# Mutating a minibinder against an EthD domain-containing protein

The target was an EthD domain-containing protein from Pseudomonadota.

Target sequence: MHKLVALYHEPADRDHFRTHLLEVHLPIVRRFPRLRAMRVAFDLVDASGASSYFAMVECGFDDQADLQEALASPAGIEASQDVPNYAGAGVTILTFDSYDALQGDMA

Starting binder sequence: SKNPHALLNLIQFAVKSQGKAKKGDTILEVKFRDPDKPKPVFGVQLRKKDLKDFEKLVDEQGYEVLEAKPAYKSEKNQ

Folding the sequences together gives this model.
């Protein structure tokens, strides 16, 4: 599975961030073609205390090509344009291949 | 920002770059922003060898690169 993770820095207004993400942004992301999974976490804690991340959104696709198609779709364009409306503190986008390490090497 | 597709084009470049990474490639974390807006700052990860092309694209899209730092070495082909 190929994934995109958005790591959101600590917002100035947590309630506004949470409400806009859940009620406006994620409904746009739900329209991504071929989206297989979407998970949200809030109140992230960095054990070192060095980072200021508050929230994470994880999107899963069958492969990288599907992720690229989703980003290029009308919903992907809408999502990229919506980010400044709630993520004023910044966001870091990570993409990667993932596998189920509990089952060993993908078998 | 200036072009409604500008941010998307930058994100897609980074996704493609990282998707080509092979074992031993240096992956950078690159931060950029719209210079007309003090926030937000965006971060992406991409191959070191693609940094100059990414910087050119960022400039063409009306954004500016703030920093580029090593993040890790790729272990793709596990």

Nothing was measured in the laboratory: every structure and every effect on binding described here was a computed prediction.

## Trial 1: K to R at position 16, F to W at 42, Q to M at 78

In the starting binder, the first parent, helix residue K16 lay against target Q68, strand residue F42 rested on target V91, and Q78 made no lasting contact. The variant looked like a better binder in the prediction and became the parent. W42 reached target V83 and I93 as well as V91, while R16 only grazed the target and M78 stayed free. Binder Q12 also engaged target Q68 more closely. The larger ring plausibly covered more hydrophobic surface, although no mutation was tested alone.

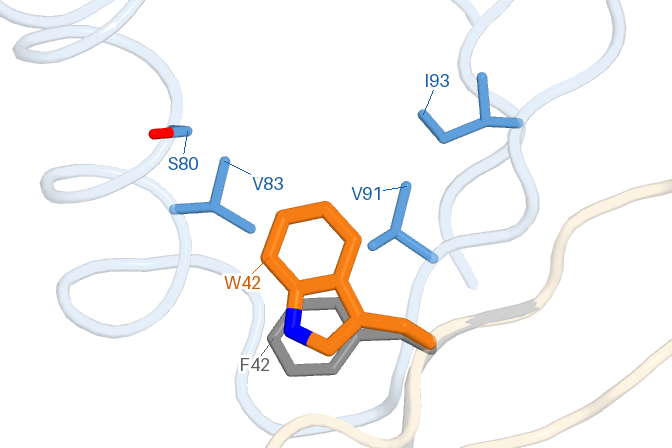
F to W at position 42 near target S80, V83, V91 and I93, with the old side chain gray, the new one orange and target residues blue. Dashes in these pictures mark polar contacts in a single prediction; the text goes by what most predictions agree on, which may be fewer bonds.

## Trial 2: L to W at position 8, K to H at 39

The binder's L8, in the helix, packed against target L71 and I77, and its loop residue K39 against target G88. The computed effect on binding was strongly unfavorable, and the parent was kept. No reliable complex emerged. Tryptophan may have been too bulky, but histidine could also have contributed.

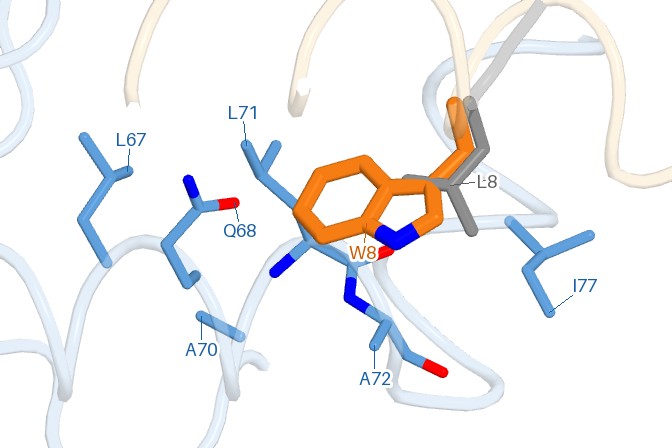
L to W at position 8, overlaid on the parent's pose near target L71, A72 and I77.

## Trial 3: I to V at position 11, V to Y at 15

On the binder's helix, I11 brushed target L71, while V15 touched target Q64 and Q68 and hydrogen-bonded to Q64 through its backbone. These mutations lowered predicted affinity sharply and were dropped. The binder could not be placed with confidence, so crowding by the large tyrosine ring remained only a conjecture.

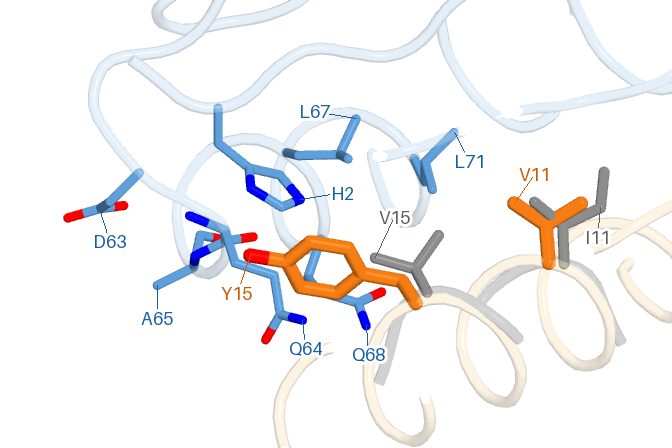
V to Y at position 15 and I to V at 11, overlaid on the parent's pose near target Q64, L67, Q68 and L71.

## Trial 4: L to I at position 7, L to F at 8, K to R at 76

Binder L7 rested on target S80, L8 on target L71 and I77, and K76 scarcely met target D97. In the model, the mutations left the binder worse at binding, and the parent stood. I7 still touched S80, F8 exchanged I77 for target A72, and R76 had no steady partner. Binder P4 lost its hydrogen bond to target Q81, and binder Q12 part of its bonding to target Q68, perhaps because the helix shifted.

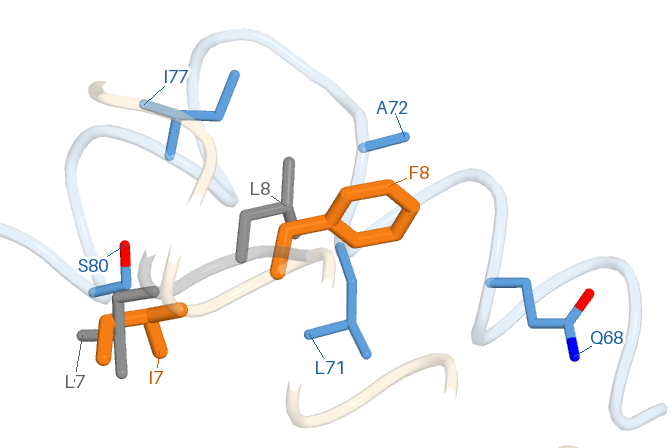
L to F at position 8 and L to I at 7, near target L71, A72, I77 and S80.

## Trial 5: Q to R at position 12, G to M at 19, V to I at 41

Binder Q12 hydrogen-bonded to target Q68 and packed on it and L71. Binder G19 skimmed target Q64, and V41 paired backbone to backbone with target V91. With these mutations, the binder was expected to attach less firmly, so they were discarded. M19 reached Q64 and I41 kept the pairing, but R12 lost the bond to the Q68 backbone. Hydrogen bonds from binder P4 and Q18 also disappeared, and these losses may have outweighed the added packing.

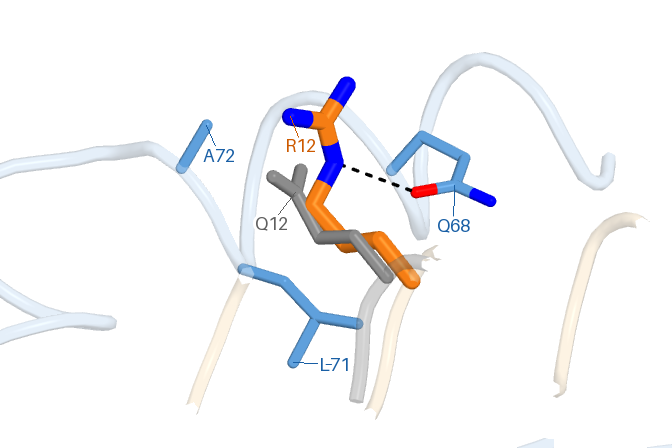
Q to R at position 12, near target Q68, L71 and A72.

## Trial 6: I to E at position 11

The binder's I11 made only glancing contact with target L71. The variant looked like a far worse binder in the prediction and was set aside. It yielded no dependable pose. A charged carboxylate is costly to bury and probably suited this hydrophobic neighborhood poorly, though it might instead have disturbed the binder's own fold.

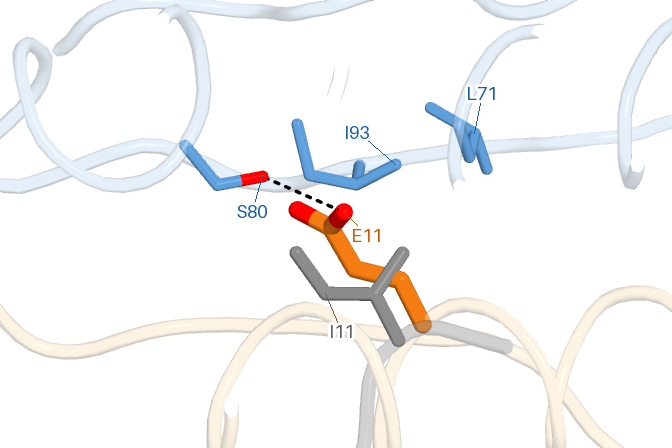
I to E at position 11, near target L71, S80 and I93.

## Trial 7: P to M at position 40

P40, in the loop before the binder's pairing strand, lay against target P84 and G88. The computed effect was neutral, and the parent was retained. M40 additionally reached target A87 and G90, but binder K39 came away from G88, possibly canceling the benefit.

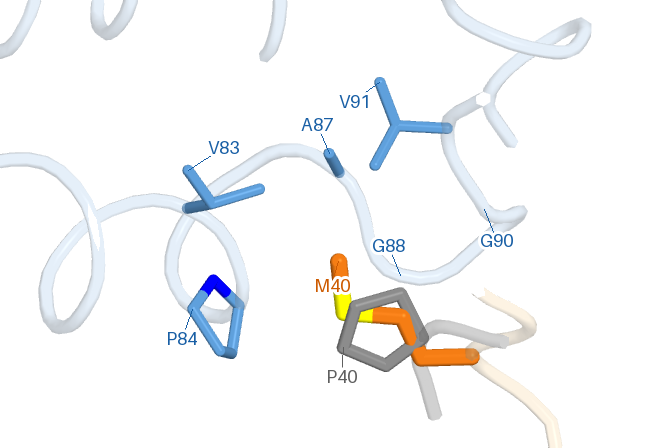
P to M at position 40, near target P84, A87, G88 and G90.

## Trial 8: P to V at position 40, V to T at 41, W to Y at 42

Binder P40 touched target P84 and G88, V41 paired with target V91, and W42 covered target V83, V91 and I93. The mutations cut predicted affinity greatly and were not kept. T41 preserved the pairing, but V40 lost G88 and Y42 lost I93. A smaller, more polar ring may have covered the hydrophobic patch less well, though its share of the decline was unknown.

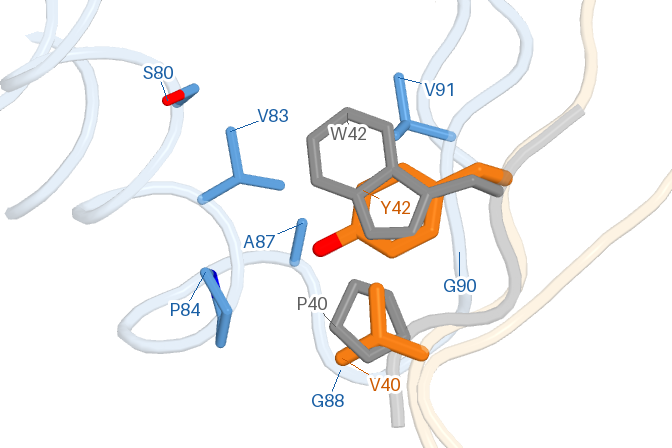
W to Y at position 42 and P to V at 40, near target V83, P84, G88 and V91.

## Trial 9: G to T at position 43

The backbone of binder G43 hydrogen-bonded to the backbone of target V91 and I93. In the model, threonine left the binder better at binding, and this variant became the parent. T43 kept the pairing and added packing against target T92, although binder Q18 lost its bond to the target's T95 backbone. Threonine favors strand geometry far more than glycine does, so it probably steadied the strand as well as adding contact.

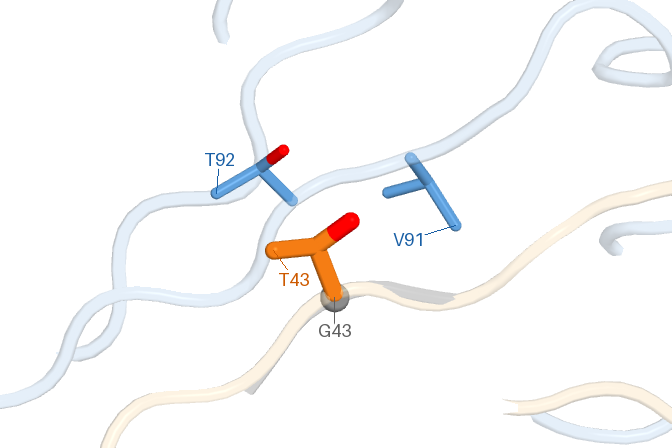
G to T at position 43, near target V91 and T92.

## Trial 10: Q to L at position 12, P to M at 40

Binder Q12 combined hydrogen bonds to target Q68 with packing on Q68 and L71, while P40 now touched target P84, G88 and G90. Carrying both mutations, the binder was predicted to attach more firmly, and it became the parent. L12 gave up the hydrogen bonds but kept the packing, and binder V15 moved onto L71. M40 spread over target V83, P84, A87 and G88, forming a backbone hydrogen bond with G88. Methionine alone had been neutral in an earlier parent, so the gain may have come from leucine's hydrophobic fit or from the combination.

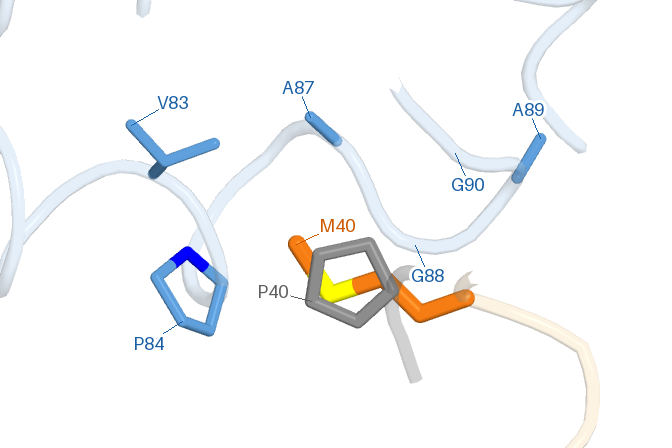
P to M at position 40, near target V83, P84, A87 and G88.

## Trial 11: L to I at position 8, L to Y at 12, V to L at 15

Binder L8, L12 and V15 all met target L71, and also touched target I77, Q68 and T95, respectively. The variant looked like a much poorer binder in the prediction, and the parent remained. I8 lost I77, while Y12 and L15 both left L71. Breaking up this hydrophobic cluster was a likely cause.

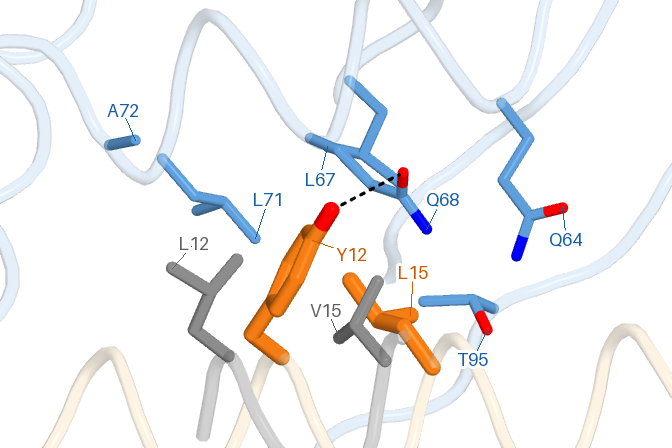
V to L at position 15 and L to Y at 12, near target L67, Q68, L71 and T95.

## Trial 12: L to Y at position 12, K to S at 39

Binder L12 sat against target Q68 and L71, and K39 hovered near target G88, A89 and G90. The computed effect was neutral, so neither mutation was adopted. Y12 lost L71, while S39 hydrogen-bonded to the G88 backbone. These changes may have balanced, or tyrosine may simply have been tolerated.

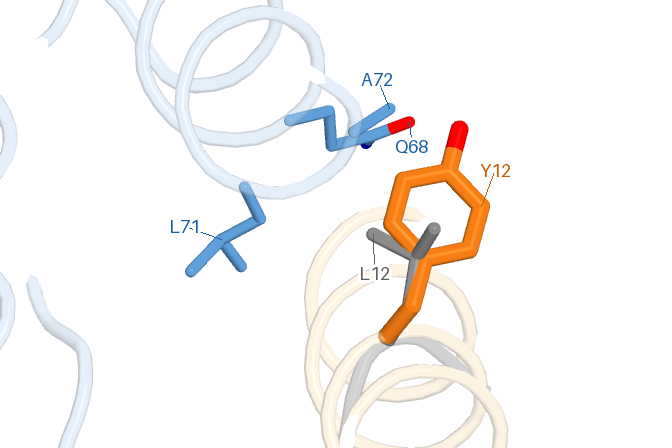
L to Y at position 12, near target Q68, L71 and A72.

## Trial 13: V to I at position 15, M to I at 40

Binder V15 packed on target L71 and T95, and M40 on target V83, P84, A87 and G88. The pair reduced predicted affinity steeply and was rejected. I15 exchanged L71 for target Q64. I40 lost V83, A87 and the backbone bond to G88, suggesting that a shorter, branched side chain could not match methionine's reach.

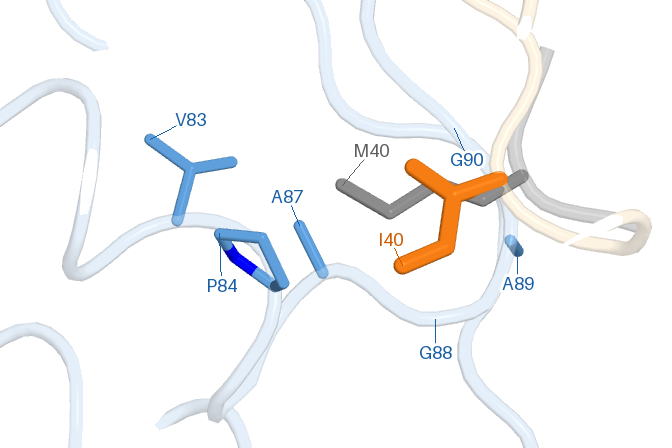
M to I at position 40, near target V83, P84, A87 and G88.

## Trial 14: V to H at position 15

The binder's V15 lay against target L71 and T95. In the model, histidine left the binder worse at binding, and valine stayed. H15 hydrogen-bonded to target H2, Q64 and Q68 but lost L71, while binder L12 slipped off Q68. The new polar contacts apparently did not repay the loss of a compact hydrophobic fit.

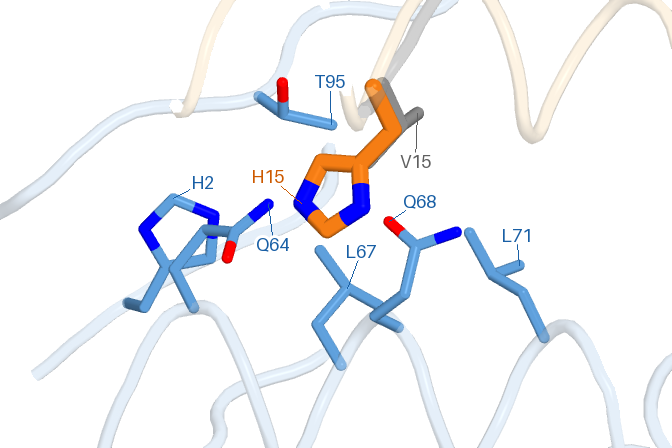
V to H at position 15, near target H2, Q64, Q68 and L71.

## Trial 15: L to M at position 8

Binder L8 bridged target L71 and I77. With methionine, the binder was expected to attach about as firmly, and the parent was kept. M8 held I77 and traded L71 for target A72. A flexible hydrophobic chain of similar size seemed an adequate substitute.

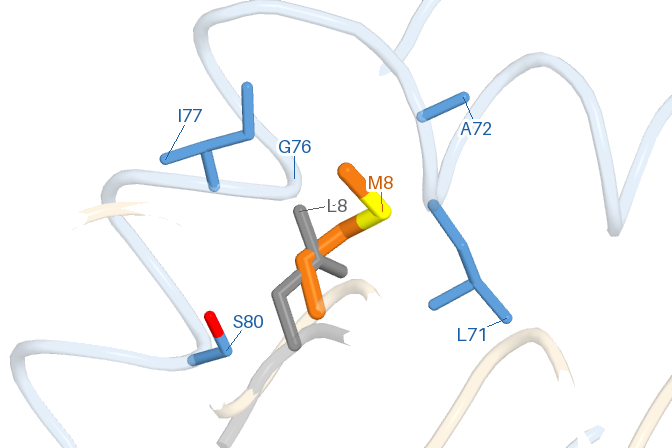
L to M at position 8, near target L71, A72 and I77.

## Trial 16: V to I at position 15, V to M at 41, Q to N at 45

Binder V15 touched target L71 and T95, V41 paired with target V91, and Q45 grazed target I93 and L94. The variant looked like a weaker binder in the prediction and went no further. Contacts at M41 and N45 were unchanged, whereas I15 again left L71 for target Q64, making it the likeliest, though unproven, cause.

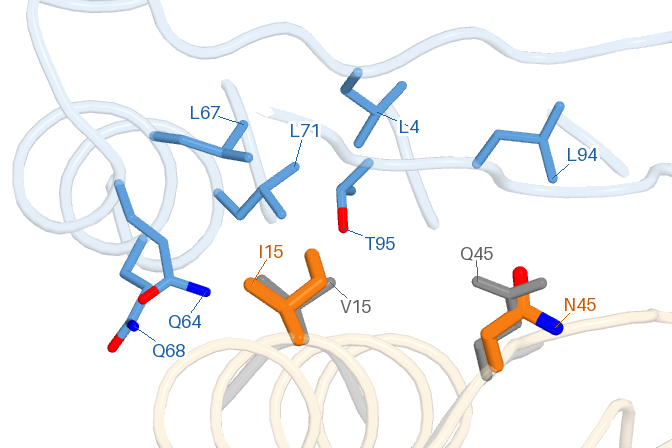
V to I at position 15 and Q to N at 45, near target Q64, L71, L94 and T95.

## Trial 17: M to K at position 40, V to A at 41

Binder M40 covered target V83, P84, A87 and G88, next to V41 and its pairing with target V91. The computed effect was highly unfavorable, leaving the parent in place. K40 hydrogen-bonded to the P84 backbone but packed only on G88. A41 stayed paired, yet binder W42 lost target I93. Both the charge near a nonpolar surface and alanine's weaker preference for strands may have counted.

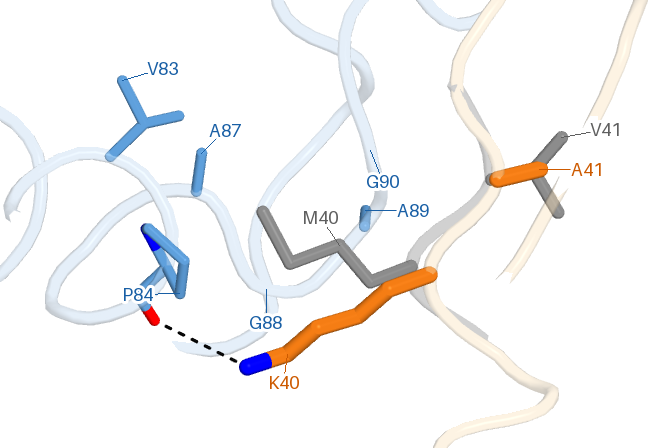
M to K at position 40 and V to A at 41, near target V83, P84, A87 and G88.

## Trial 18: L to W at position 8, M to T at 40, V to L at 41

Binder L8 touched target L71 and I77, M40 lay along the target between V83 and G88, and V41 paired with target V91. The mutations brought a large fall in predicted affinity and were discarded. W8 hydrogen-bonded to target G76 and S80 but lost I77, and binder V15 left L71. T40 and L41 made only backbone bonds. Lost hydrophobic packing at both sites probably outweighed the new bonds.

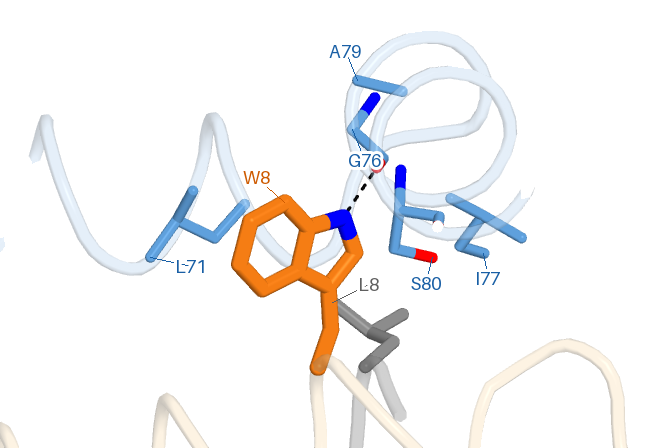
L to W at position 8, near target L71, G76, I77 and S80.

## Trial 19: Q to L at position 18, K to L at 20

Binder Q18 hydrogen-bonded to the side chain and backbone of target T95, while K20 had no regular partner. In the model, the mutations left the binder about as good as before, and the parent was retained. L18 barely reached the target, L20 stayed clear, and binder V15 gained target L67. The bonds to T95 thus seemed dispensable, perhaps because water could serve equally well.

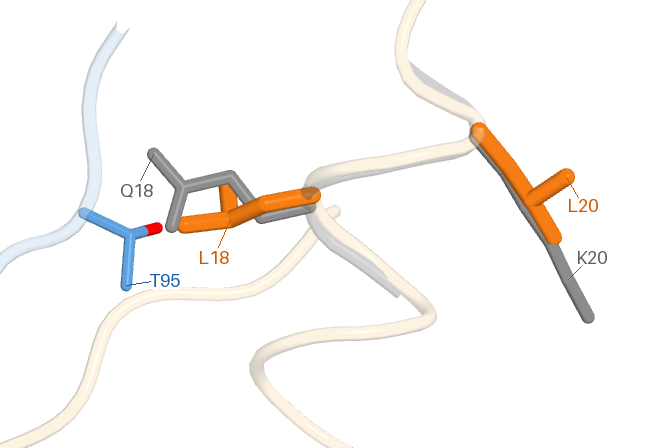
Q to L at position 18 and K to L at 20, near target T95.

## The final design and what the target favored

The best design came from trial 10. It carried L12, R16, M40, W42, T43 and M78, had a confidently modelled interface, and was predicted to bind far better than the starting design.

Final binder sequence: SKNPHALLNLILFAVRSQGKAKKGDTILEVKFRDPDKPKMVWTVQLRKKDLKDFEKLVDEQGYEVLEAKPAYKSEKNM

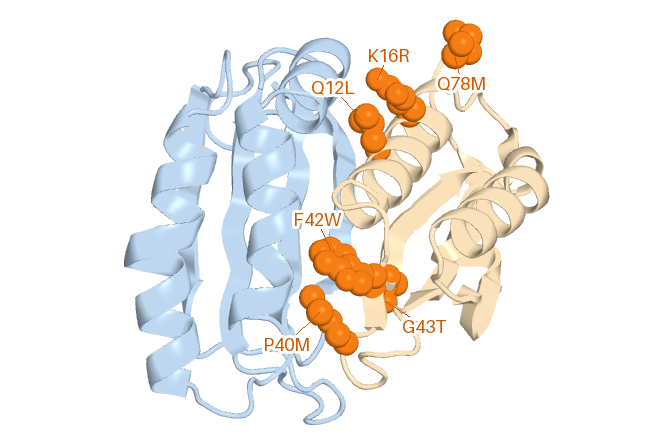
The final complex, with the target pale blue, the binder pale orange and side chains differing from the start as orange spheres.

The predictions favored a binder helix with aliphatic side chains gathered around target L71: leucine or methionine at position 8, leucine at 12 and valine at 15. Every larger residue tried at 15 lost ground, though only histidine was tested alone. Binder Q18, despite its hydrogen bonds, appeared replaceable.

They also favored a binder strand paired with target V91 and I93 through positions 41 and 43, with threonine at 43 the one gain traced to a single mutation. The best design kept valine at 41, a broad tryptophan ring at 42 over target V83, V91 and I93, and a long, unbranched methionine at 40 reaching from V83 to G88.

The predictions argued against a negative charge at binder position 11 and, from combined mutations only, against aromatic rings at 8 and branched or charged replacements for M40. New hydrogen bonds generally failed to make up for lost hydrophobic packing.